# Shaping a minibinder for a TrmB-family protein

The target is a protein from Halobacteria that contains the N-terminal domain of the transcription regulator TrmB. The sequence shown may be only part of the full protein.

Target sequence: MKDISSHEQSVELLQQLGLKEYEAKCFVALSRLPKATAKDISDVSEVPRTRVYDAIRVLEAKGLVEIQHSNPQQYRAVKIDEAAATLREEFESRTEKLADSLASIDAVSLEEDEEEVAHEVWSLSGESAIRNRTKSLLDDADDEIVLVVGDESKLTEDLFDQLRAAQDRGTTVLVGTVSDDLRDRVVESMPDVEVFVSELEWLSELEDDPTDTVSISQLLLVDRSSILVSTT

Starting binder: SALEKAIKFLAKLAKKAGPNGAVLIPFKEKPSNSPESKKLKKLYAVLYNEFFSSSDGNKIIDFDFDDFEFFIQ

Structure prediction before any mutation:
């Protein structure tokens, strides 16, 4: 049943977001009810009633549950969008504190091999990681950016904001696209950016081998010092 | 063309990184005598000439990309 898989996935995700098992189970149960007593939560979640009170107290302290002060007390999960926003903000705060903590740790200095490292090829996997690396490369650009886009999904407002910020710093920005449609999308968002349509028609059709699904989603050149190529 | 070969080379490298993969080449200006570094510098030079060449049409595209098949093998 899809509901059973979604239930188990929701509990696991909530635990990954910092809730203990019973807290996660109680929240999922509450999200399925318009409002509930502790008994109702225990019945739906199969969490023992004596443990429900402690779980609800934590959920309330995290801002995930509302209390109606009645006899018996009734509880209600905040709306799903509100709960997601609250959890996201908590983890954003934790990751900011982590970044500050890591930045204060002294780097380990390694001797030797500096000339060999300068030309190494590195790989990165994952859509979010690639997006964050792209952001870093664009933010750090001083002189020039060449970005060739092969996939409309890469033409986001965040990308355009980063490119505009680079132009504001005086960085030269050139955008290439694999089609007239993508060029029009770029010009619509950035009318003053230099844009061209790539005559590399095969860039979107790397089909020497039909079972080879490689397709370039972007090619990024920054400051004559970095080349990033990503696929879908 | 040489540019098409360069793009195919980069795509094959990115494919080795796996689905939704990317290849980063931190092409630095430090001196290096390795054959791989020389090939990467040629790659950037050809990409740079293609995208930043003079508007007066005096392009010099004299780099041979056959050397880049080394990274695919």
């Amino acid at each position: 049943m899809k509901d059973i898989s979604s239930h188990e996935q929701s509990v696991e995700l909530l635990q990954q977001l910092g809730l203990k098992e019973y807290e996660a189970k109680c929240f999922v149960a509450l999200s399925r009810l318009p409002k509930a007593t502790a008994k109702d939560i225990s019945d739906v979640s199969e969490v023992p009633r004596t443990r429900v009170y402690d779980a609800i107290r934590v959920l309330e302290a995290k801002g995930l549950v509302e209390i109606q002060h009645s006899n018996p007390q009734q509880y209600r999960a905040v709306k799903i969008d509100e709960a997601a926003a609250t959890l996201r903000e908590e983890f954003e705060s934790r990751t900011e504190k982590l970044a500050d903590s890591l930045a204060s740790i002294d780097a380990v200095s390694l001797e030797e091999d500096e000339e060999e490292v300068a030309h190494e090829v590195w790989s990165l996997s994952g859509e979010s990681a690639i997006r964050n690396r792209t952001k870093s490369l664009l933010d750090d650009a001083d002189d020039e950016i060449v970005l060739v886009v092969g996939d409309e999904s890469k033409l986001t407002e965040d990308l355009f904001d980063q490119l505009r910020a680079a132009q504001d710093r005086g960085t030269t920005v050139l955008v290439g696209t694999v089609s007239d449609d993508l060029r029009d999308r770029v010009v619509e968002s950035m009318p003053d950016v230099e844009v061209f349509v790539s005559e590399l028609e095969w860039l979107s059709e790397l089909e020497d081998d039909p079972t080879d699904t490689v397709s370039i989603s972007q090619l990024l050149l920054v400051d004559r010092s970095s080349i990033l190529v990503s696929t879908t | 063309s040489a540019l098409e070969k360069a793009i195919k080379f980069l795509a094959k490298l990115a494919k080795k990184a796996g689905p939704n993969g990317a290849v980063l080449i931190p092409f630095k200006e430090k001196p290096s005598n390795s054959p791989e570094s020389k090939k990467l510098k040629k790659l950037y030079a050809v990409l740079y000439n293609e995208f930043f060449s003079s508007s007066d049409g005096n392009k010099i595209i004299d780099f041979d990309f056959d050397d880049f098949e080394f990274f695919i093998q």

The site is a β-sheet region with neighboring helices and loops. The binder's first strand pairs with target strands around Trp122 and Val229, its first helix lies against Trp202 and Ile216, and its second helix covers Val146, Leu219 and Leu221. The binder has 73 residues, so every residue numbered above 100 here belongs to the target.

All structures and binding effects are computed, not measured. Each mutant is built from, and compared with, the best design so far, called the baseline.

## The second helix, the paired strand and nearby loops

Problem: Could K28N/L47A cost the binder some of its grip on the target?

Solution: No, the predicted grip stays about as before, and the starting design remains the baseline. Neither Lys28 nor Asn28 holds a steady contact. Ala47 still rests on the target's Leu221, as Leu47 does, suggesting that a small nonpolar side chain can serve here.

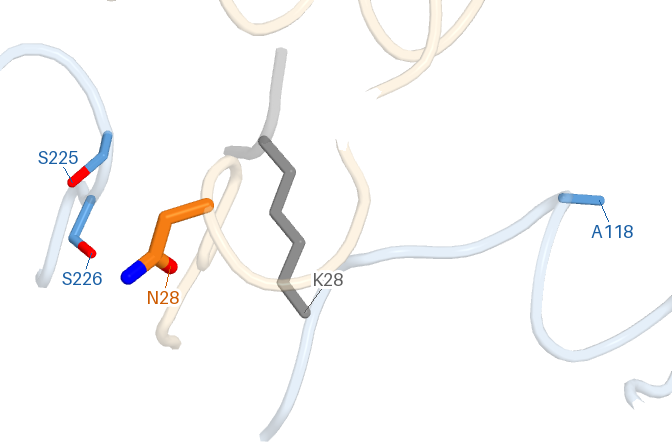
K28N near target Ala118, Ser225 and Ser226, with the old side chain gray, the new one orange and target residues blue. In every panel, a dashed line is a polar contact in that particular model; a bond that most other predictions lack is treated as absent in the text.

Problem: After Y48V, is the binder expected to attach better?

Solution: No, about as before, so Tyr48 stays. Tyrosine lies against Glu144 and Arg224, while the shorter valine keeps only Arg224. Binder Tyr44 gains a hydrogen bond to the backbone of Val222, which may offset the loss.

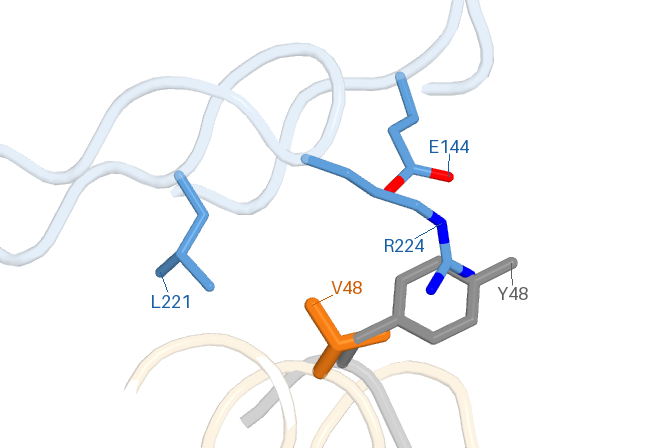
Y48V with target Glu144, Leu221 and Arg224.

Problem: True or false: the A22I mutant would outperform the baseline in predicted binding.

Solution: False, the two roughly tie, and Ala22 stays. Isoleucine keeps the backbone bond to Leu124 and the contact with Ile130, trading Ser230 for the side chains of Leu124 and Leu228. Binder Leu13 gains Val121, but Asn20 loses its backbone bond to Gly126. The bulk seems to fit without net benefit.

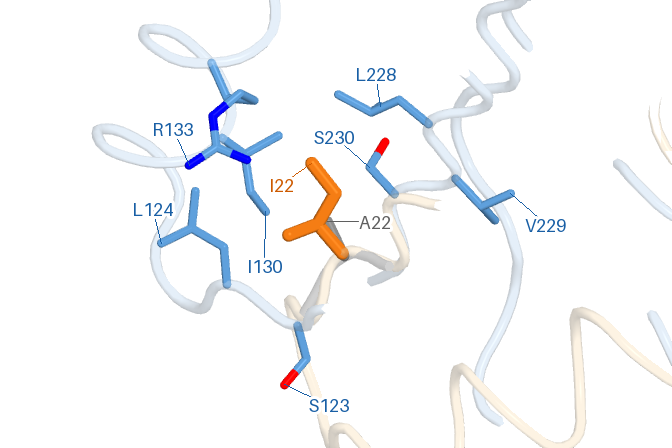
A22I with target Leu124, Ile130, Leu228 and Ser230.

Problem: Could L24K/S37A loosen the binder's hold?

Solution: Yes, the modelled hold loosens, and the pair is dropped. Leu24 bonds to the backbone of Trp122 and nestles against Arg133 and Leu228, whereas Ser37 has no steady partner. The mutant cannot be placed reliably, so its contacts are unknown. Position 24 is the likelier cause, though this pair alone cannot show it.

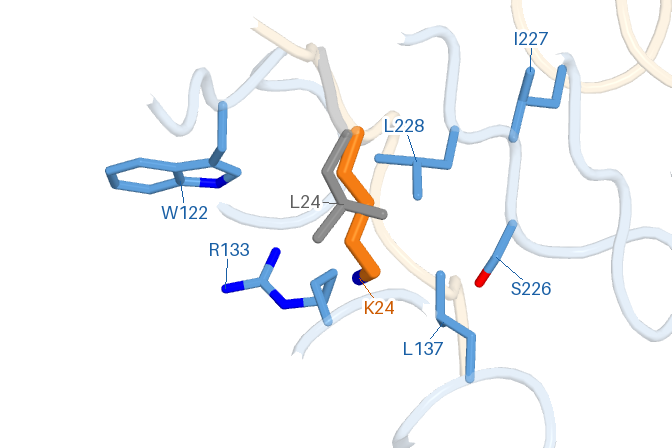
L24K with target Trp122, Arg133, Leu137 and Leu228.

Problem: Does K30F improve the predicted attachment?

Solution: No, it is about as before, and the baseline stands. Loop residue Lys30 has no lasting contact, and phenylalanine only grazes Glu120. Binder Val23 gains Val121, but the new ring apparently finds no surface to bury itself against.

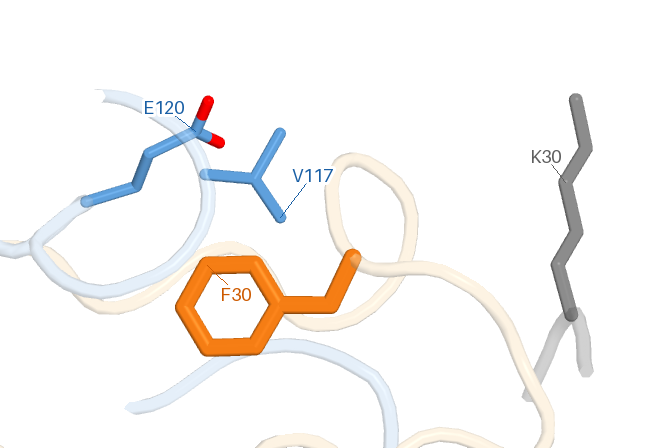
K30F near target Val117 and Glu120, with the old binder overlaid on the new pose.

Problem: True or false: L24K alone would beat the baseline in modelled binding.

Solution: False, it underperforms and is set aside. Again no dependable pose emerges, so this substitution does harm without S37A. Lysine probably suits the spot poorly because it brings a positive charge beside Arg133 and the nonpolar Leu228.

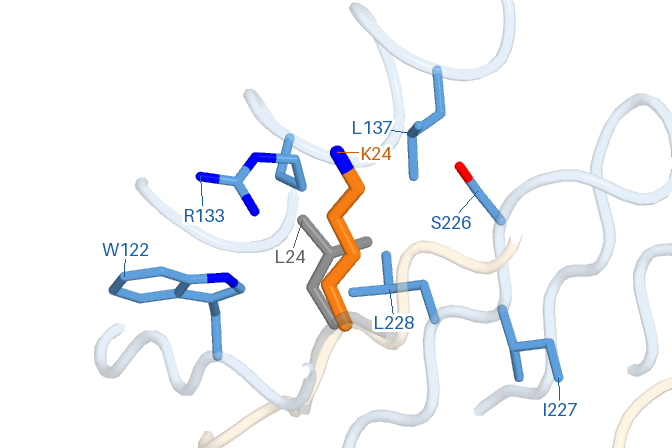
L24K alone, with target Trp122, Arg133 and Leu228.

Problem: Could I25K weaken the binder's grip?

Solution: Yes, the predicted grip weakens, so Ile25 stays. Isoleucine leans on Val121 and bonds to the backbone of Ile227. With lysine the binder's position becomes uncertain. A plausible reason is the exchange of a branched, strand-favoring side chain for a charge on a hydrophobic surface.

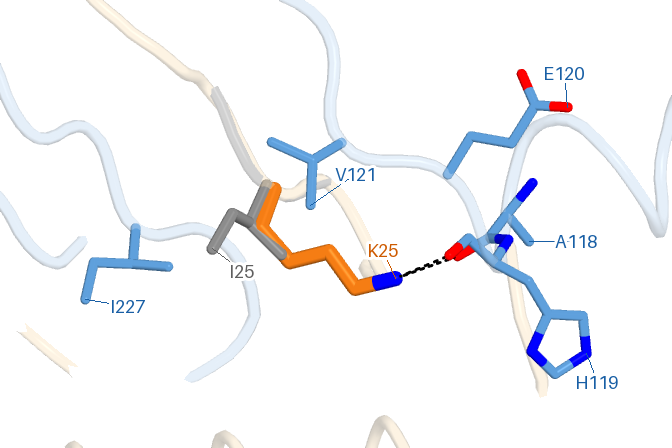
I25K with target Glu120, Val121 and Ile227.

Problem: After L43Q, does the computed attachment improve?

Solution: No, the binder attaches less well, and Leu43 is kept. Leucine only brushes Ile227, and the mutant has no trustworthy pose. So light a contact hardly explains the loss; leucine may also support the binder's own fold, which polar glutamine could unsettle.

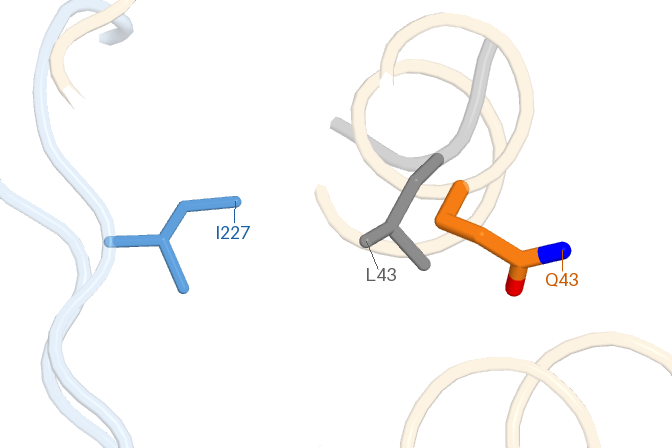
L43Q beside target Ile227.

Problem: True or false: L24Y/F27L would outperform the baseline in predicted binding.

Solution: True, and this mutant becomes the baseline. Tyr24 keeps leucine's backbone bond and its contacts with Arg133 and Leu228, and adds packing against Trp122 and Leu137. An uncharged ring can cover nonpolar surface while lying comfortably beside arginine. Leu27 engages Ser225 as Phe27 does, and binder Ile25 now also packs against Ile227. The contacts point toward tyrosine, but neither substitution is tested alone.

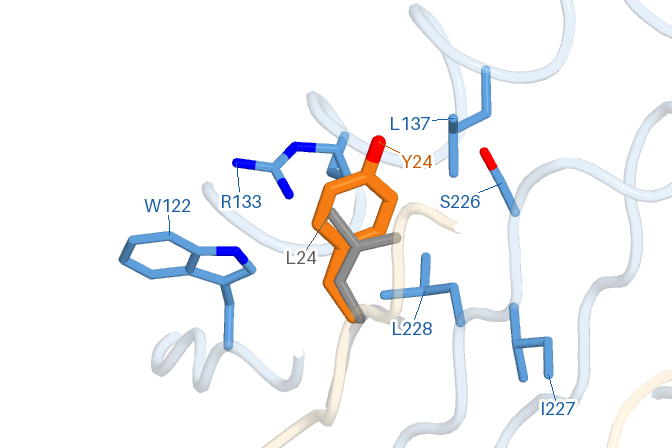
L24Y with target Trp122, Arg133, Leu137 and Leu228.

## Around the two ends of the strand

Problem: Could S34A cost the binder some grip?

Solution: No, the predicted grip holds about steady, and Ser34 stays. Alanine gives up serine's faint touch on Val117, and binder Phe52 slips off Val146. This loop position appears to contribute little.

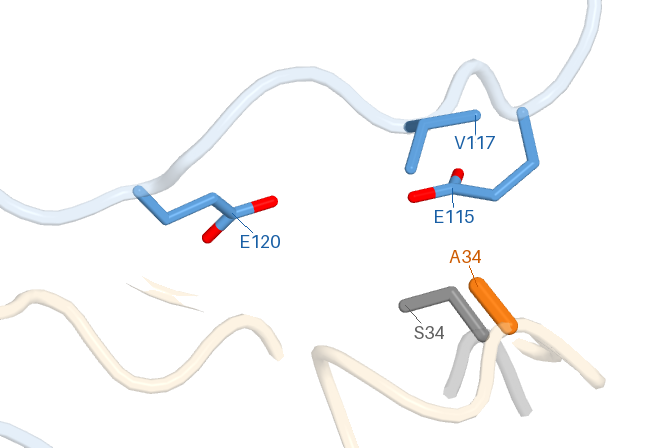
S34A near target Glu115, Val117 and Glu120.

Problem: Is the binder expected to attach better after N20H/L40V?

Solution: No, it attaches less well, and both substitutions are dropped. His20 keeps the backbone bond to Gly126, packs against Gly126 and Glu127, and hydrogen-bonds to the latter. However, Val40 loses leucine's light touch on Val121, and binder Gly21 loses one of its bonds to Thr231. Those losses may outweigh the gains, but the blame cannot be assigned to either substitution.

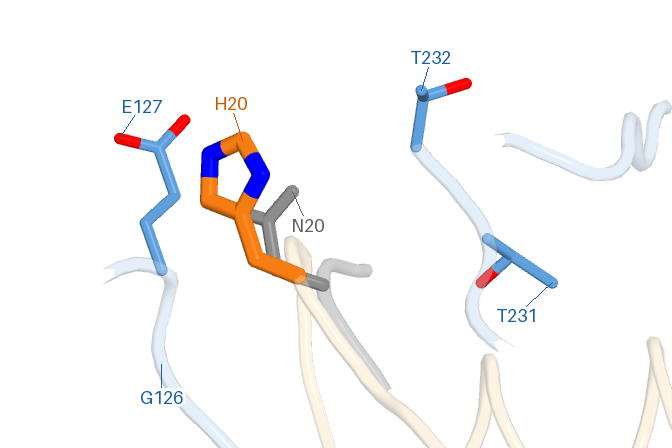
N20H with target Gly126, Glu127 and Thr231.

Problem: True or false: P19L would surpass the baseline in computed binding.

Solution: False, they come out about level, so Pro19 remains. Proline skims Thr231 and Thr232, while leucine settles against Thr232. That packing at the target's chain end seems to add little.

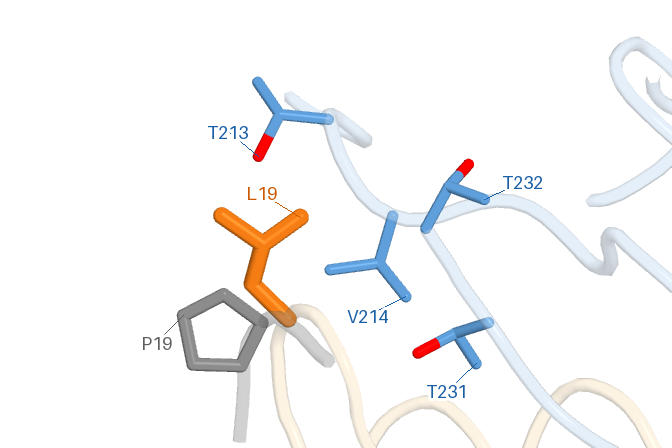
P19L with target Val214, Thr231 and Thr232.

Problem: Could P19K/L47K loosen the binder's grip?

Solution: Yes, the predicted grip loosens sharply, and the pair is rejected. No credible pose remains. Pro19 makes only glancing contact, whereas Leu47 sits on Leu221. Since alanine is tolerated at 47, burying a charge there is a likelier problem than losing leucine, although Lys19 may contribute.

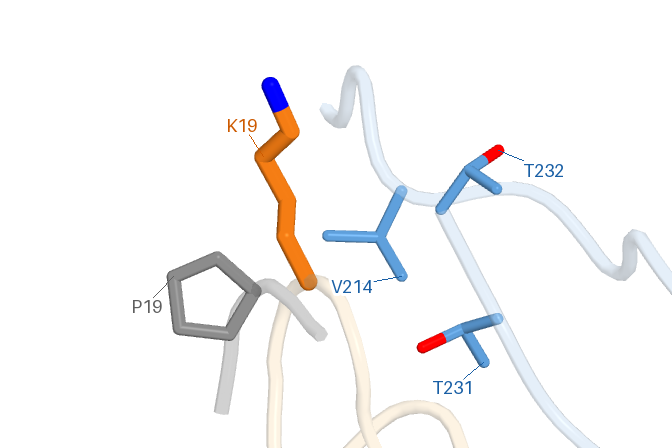
P19K with target Val214, Thr231 and Thr232.

Problem: Does P31L improve the modelled attachment?

Solution: No, it is much as before, and Pro31 stays. Proline has no steady contact, and leucine merely grazes Val117. Binder Pro26 and Lys28 reach Glu120, the lysine forming a salt bridge, but Lys15 leaves Val214 and Gly21 loses a bond to Thr231. The gains and losses may cancel.

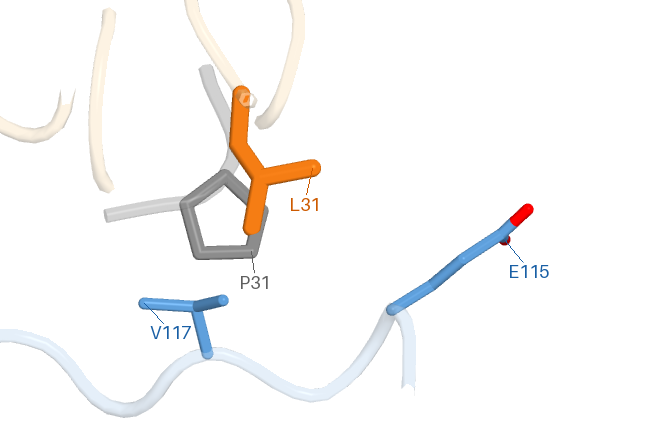
P31L near target Glu115 and Val117.

Problem: True or false: I25V would outperform the baseline in predicted binding.

Solution: False, it underperforms, and Ile25 stays. Valine keeps the Val121 contact and the backbone bond to Ile227, but no longer packs against that residue. A new bond from binder Tyr44 to the backbone of Asp223 does not compensate. With lysine also faring poorly, this position seems to need both nonpolar character and isoleucine's reach.

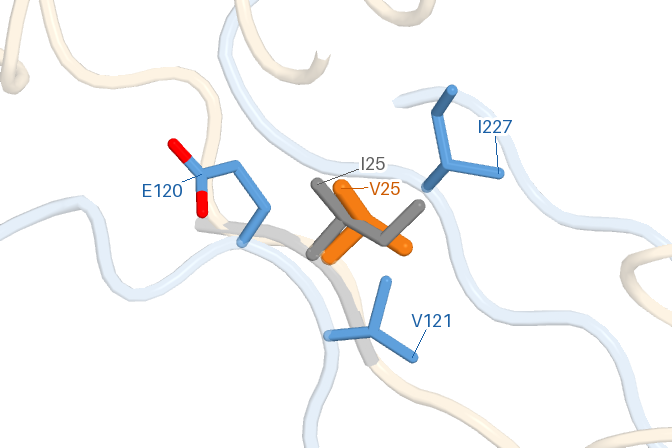
I25V with target Glu120, Val121 and Ile227.

## The helices and the entry to the strand

Problem: Could A11K cost the binder some of its hold?

Solution: No, the predicted hold tightens, and Lys11 joins the baseline. Ala11 touches Val214 and Ile216, whereas lysine lies against Leu206. Binder Leu10 gains Trp202, Ala14 gains Ile216 and Gly18 bonds to Thr231, while Lys15 leaves Val214. No salt bridge appears, so the benefit may come from the first helix settling differently.

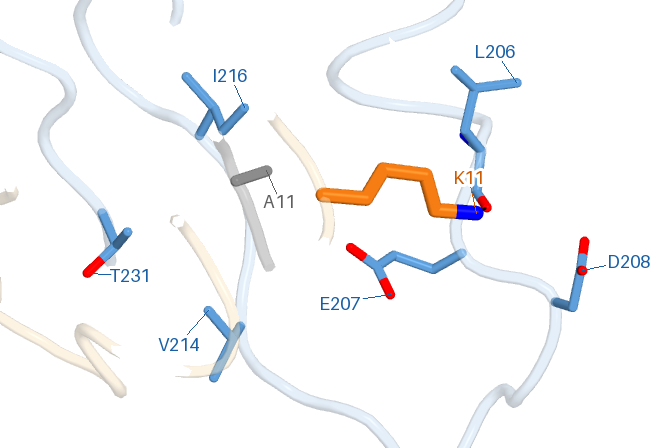
A11K with target Leu206, Val214 and Ile216.

Problem: After G21S, is the binder predicted to attach better?

Solution: Yes, it attaches better, and Ser21 is carried forward. Serine makes the same backbone bonds to Thr231 as glycine, so its own contacts do not explain the gain. Binder Asn20 adds a backbone bond to Thr231, Leu13 reaches Val121 and Ala22 moves from Ser230 to Leu228, while Lys11 leaves Leu206. Being less flexible than glycine, serine may steady the start of the strand.

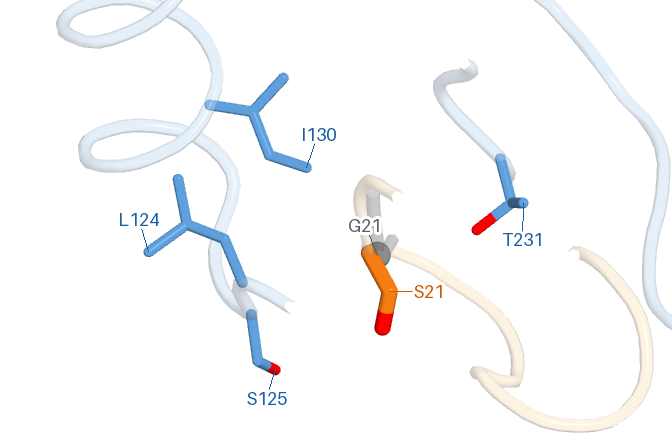
G21S with target Leu124, Ser125, Ile130 and Thr231.

Problem: True or false: F52Y would beat the baseline in computed binding.

Solution: False, the two about tie, and Phe52 stays. Both rings rest on Val146 and Leu174, and the added hydroxyl finds no target partner. Elsewhere, binder Lys11 bonds to the backbone of Trp202 and Ser55 touches Phe196, while Glu50 leaves Leu200, with no evident net effect.

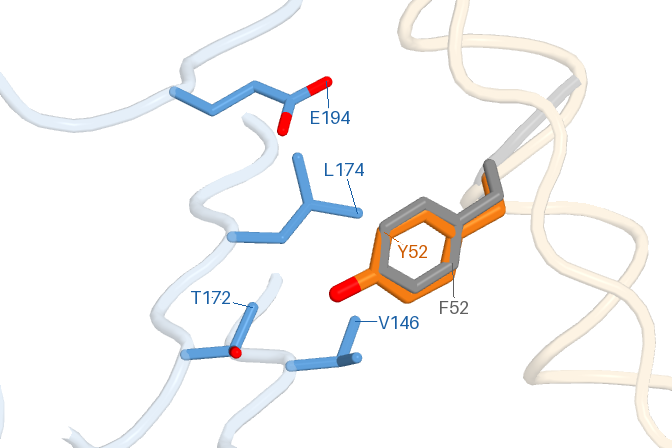
F52Y with target Val146, Thr172, Leu174 and Glu194.

## The interface as a whole

The best design carries A11K/G21S/L24Y/F27L. It is predicted to bind far better than the starting design, and its interface is modelled with confidence.

Final binder: SALEKAIKFLKKLAKKAGPNSAVYIPLKEKPSNSPESKKLKKLYAVLYNEFFSSSDGNKIIDFDFDDFEFFIQ

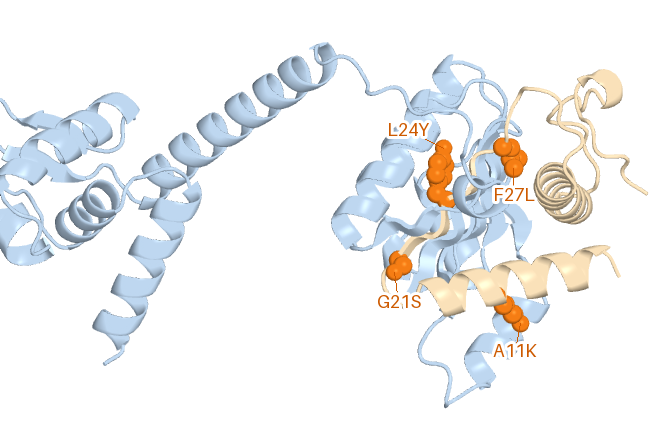
The whole final complex, with the target pale blue, the binder pale orange and side chains that differ from the start as orange spheres.

The predictions favor a binder whose residues 20 to 27 pair their backbone with the target's strands, from Gly126 and Thr231 at one end to Ser225 at the other. Along this stretch they prefer serine to glycine at 21 and isoleucine at 25, spanning Val121 and Ile227. At 24 they favor an uncharged side chain against Trp122, Arg133, Leu137 and Leu228, with tyrosine doing best in company with Leu27.

On the second helix, the models favor nonpolar residues at 43 and 47 over Ile227 and Leu221. Tyr44 and Phe51 make broad contacts but are untested, and either phenylalanine or tyrosine serves at 52. On the first helix, lysine is preferred to alanine at 11, where it ends up beside Ile7 against Trp202.

The predictions argue against lysine at 24 or 25, valine at 25, glutamine at 43, and the pairs N20H/L40V and P19K/L47K. They show little return from larger hydrophobic side chains at 22 or at loop positions 19, 30 and 31.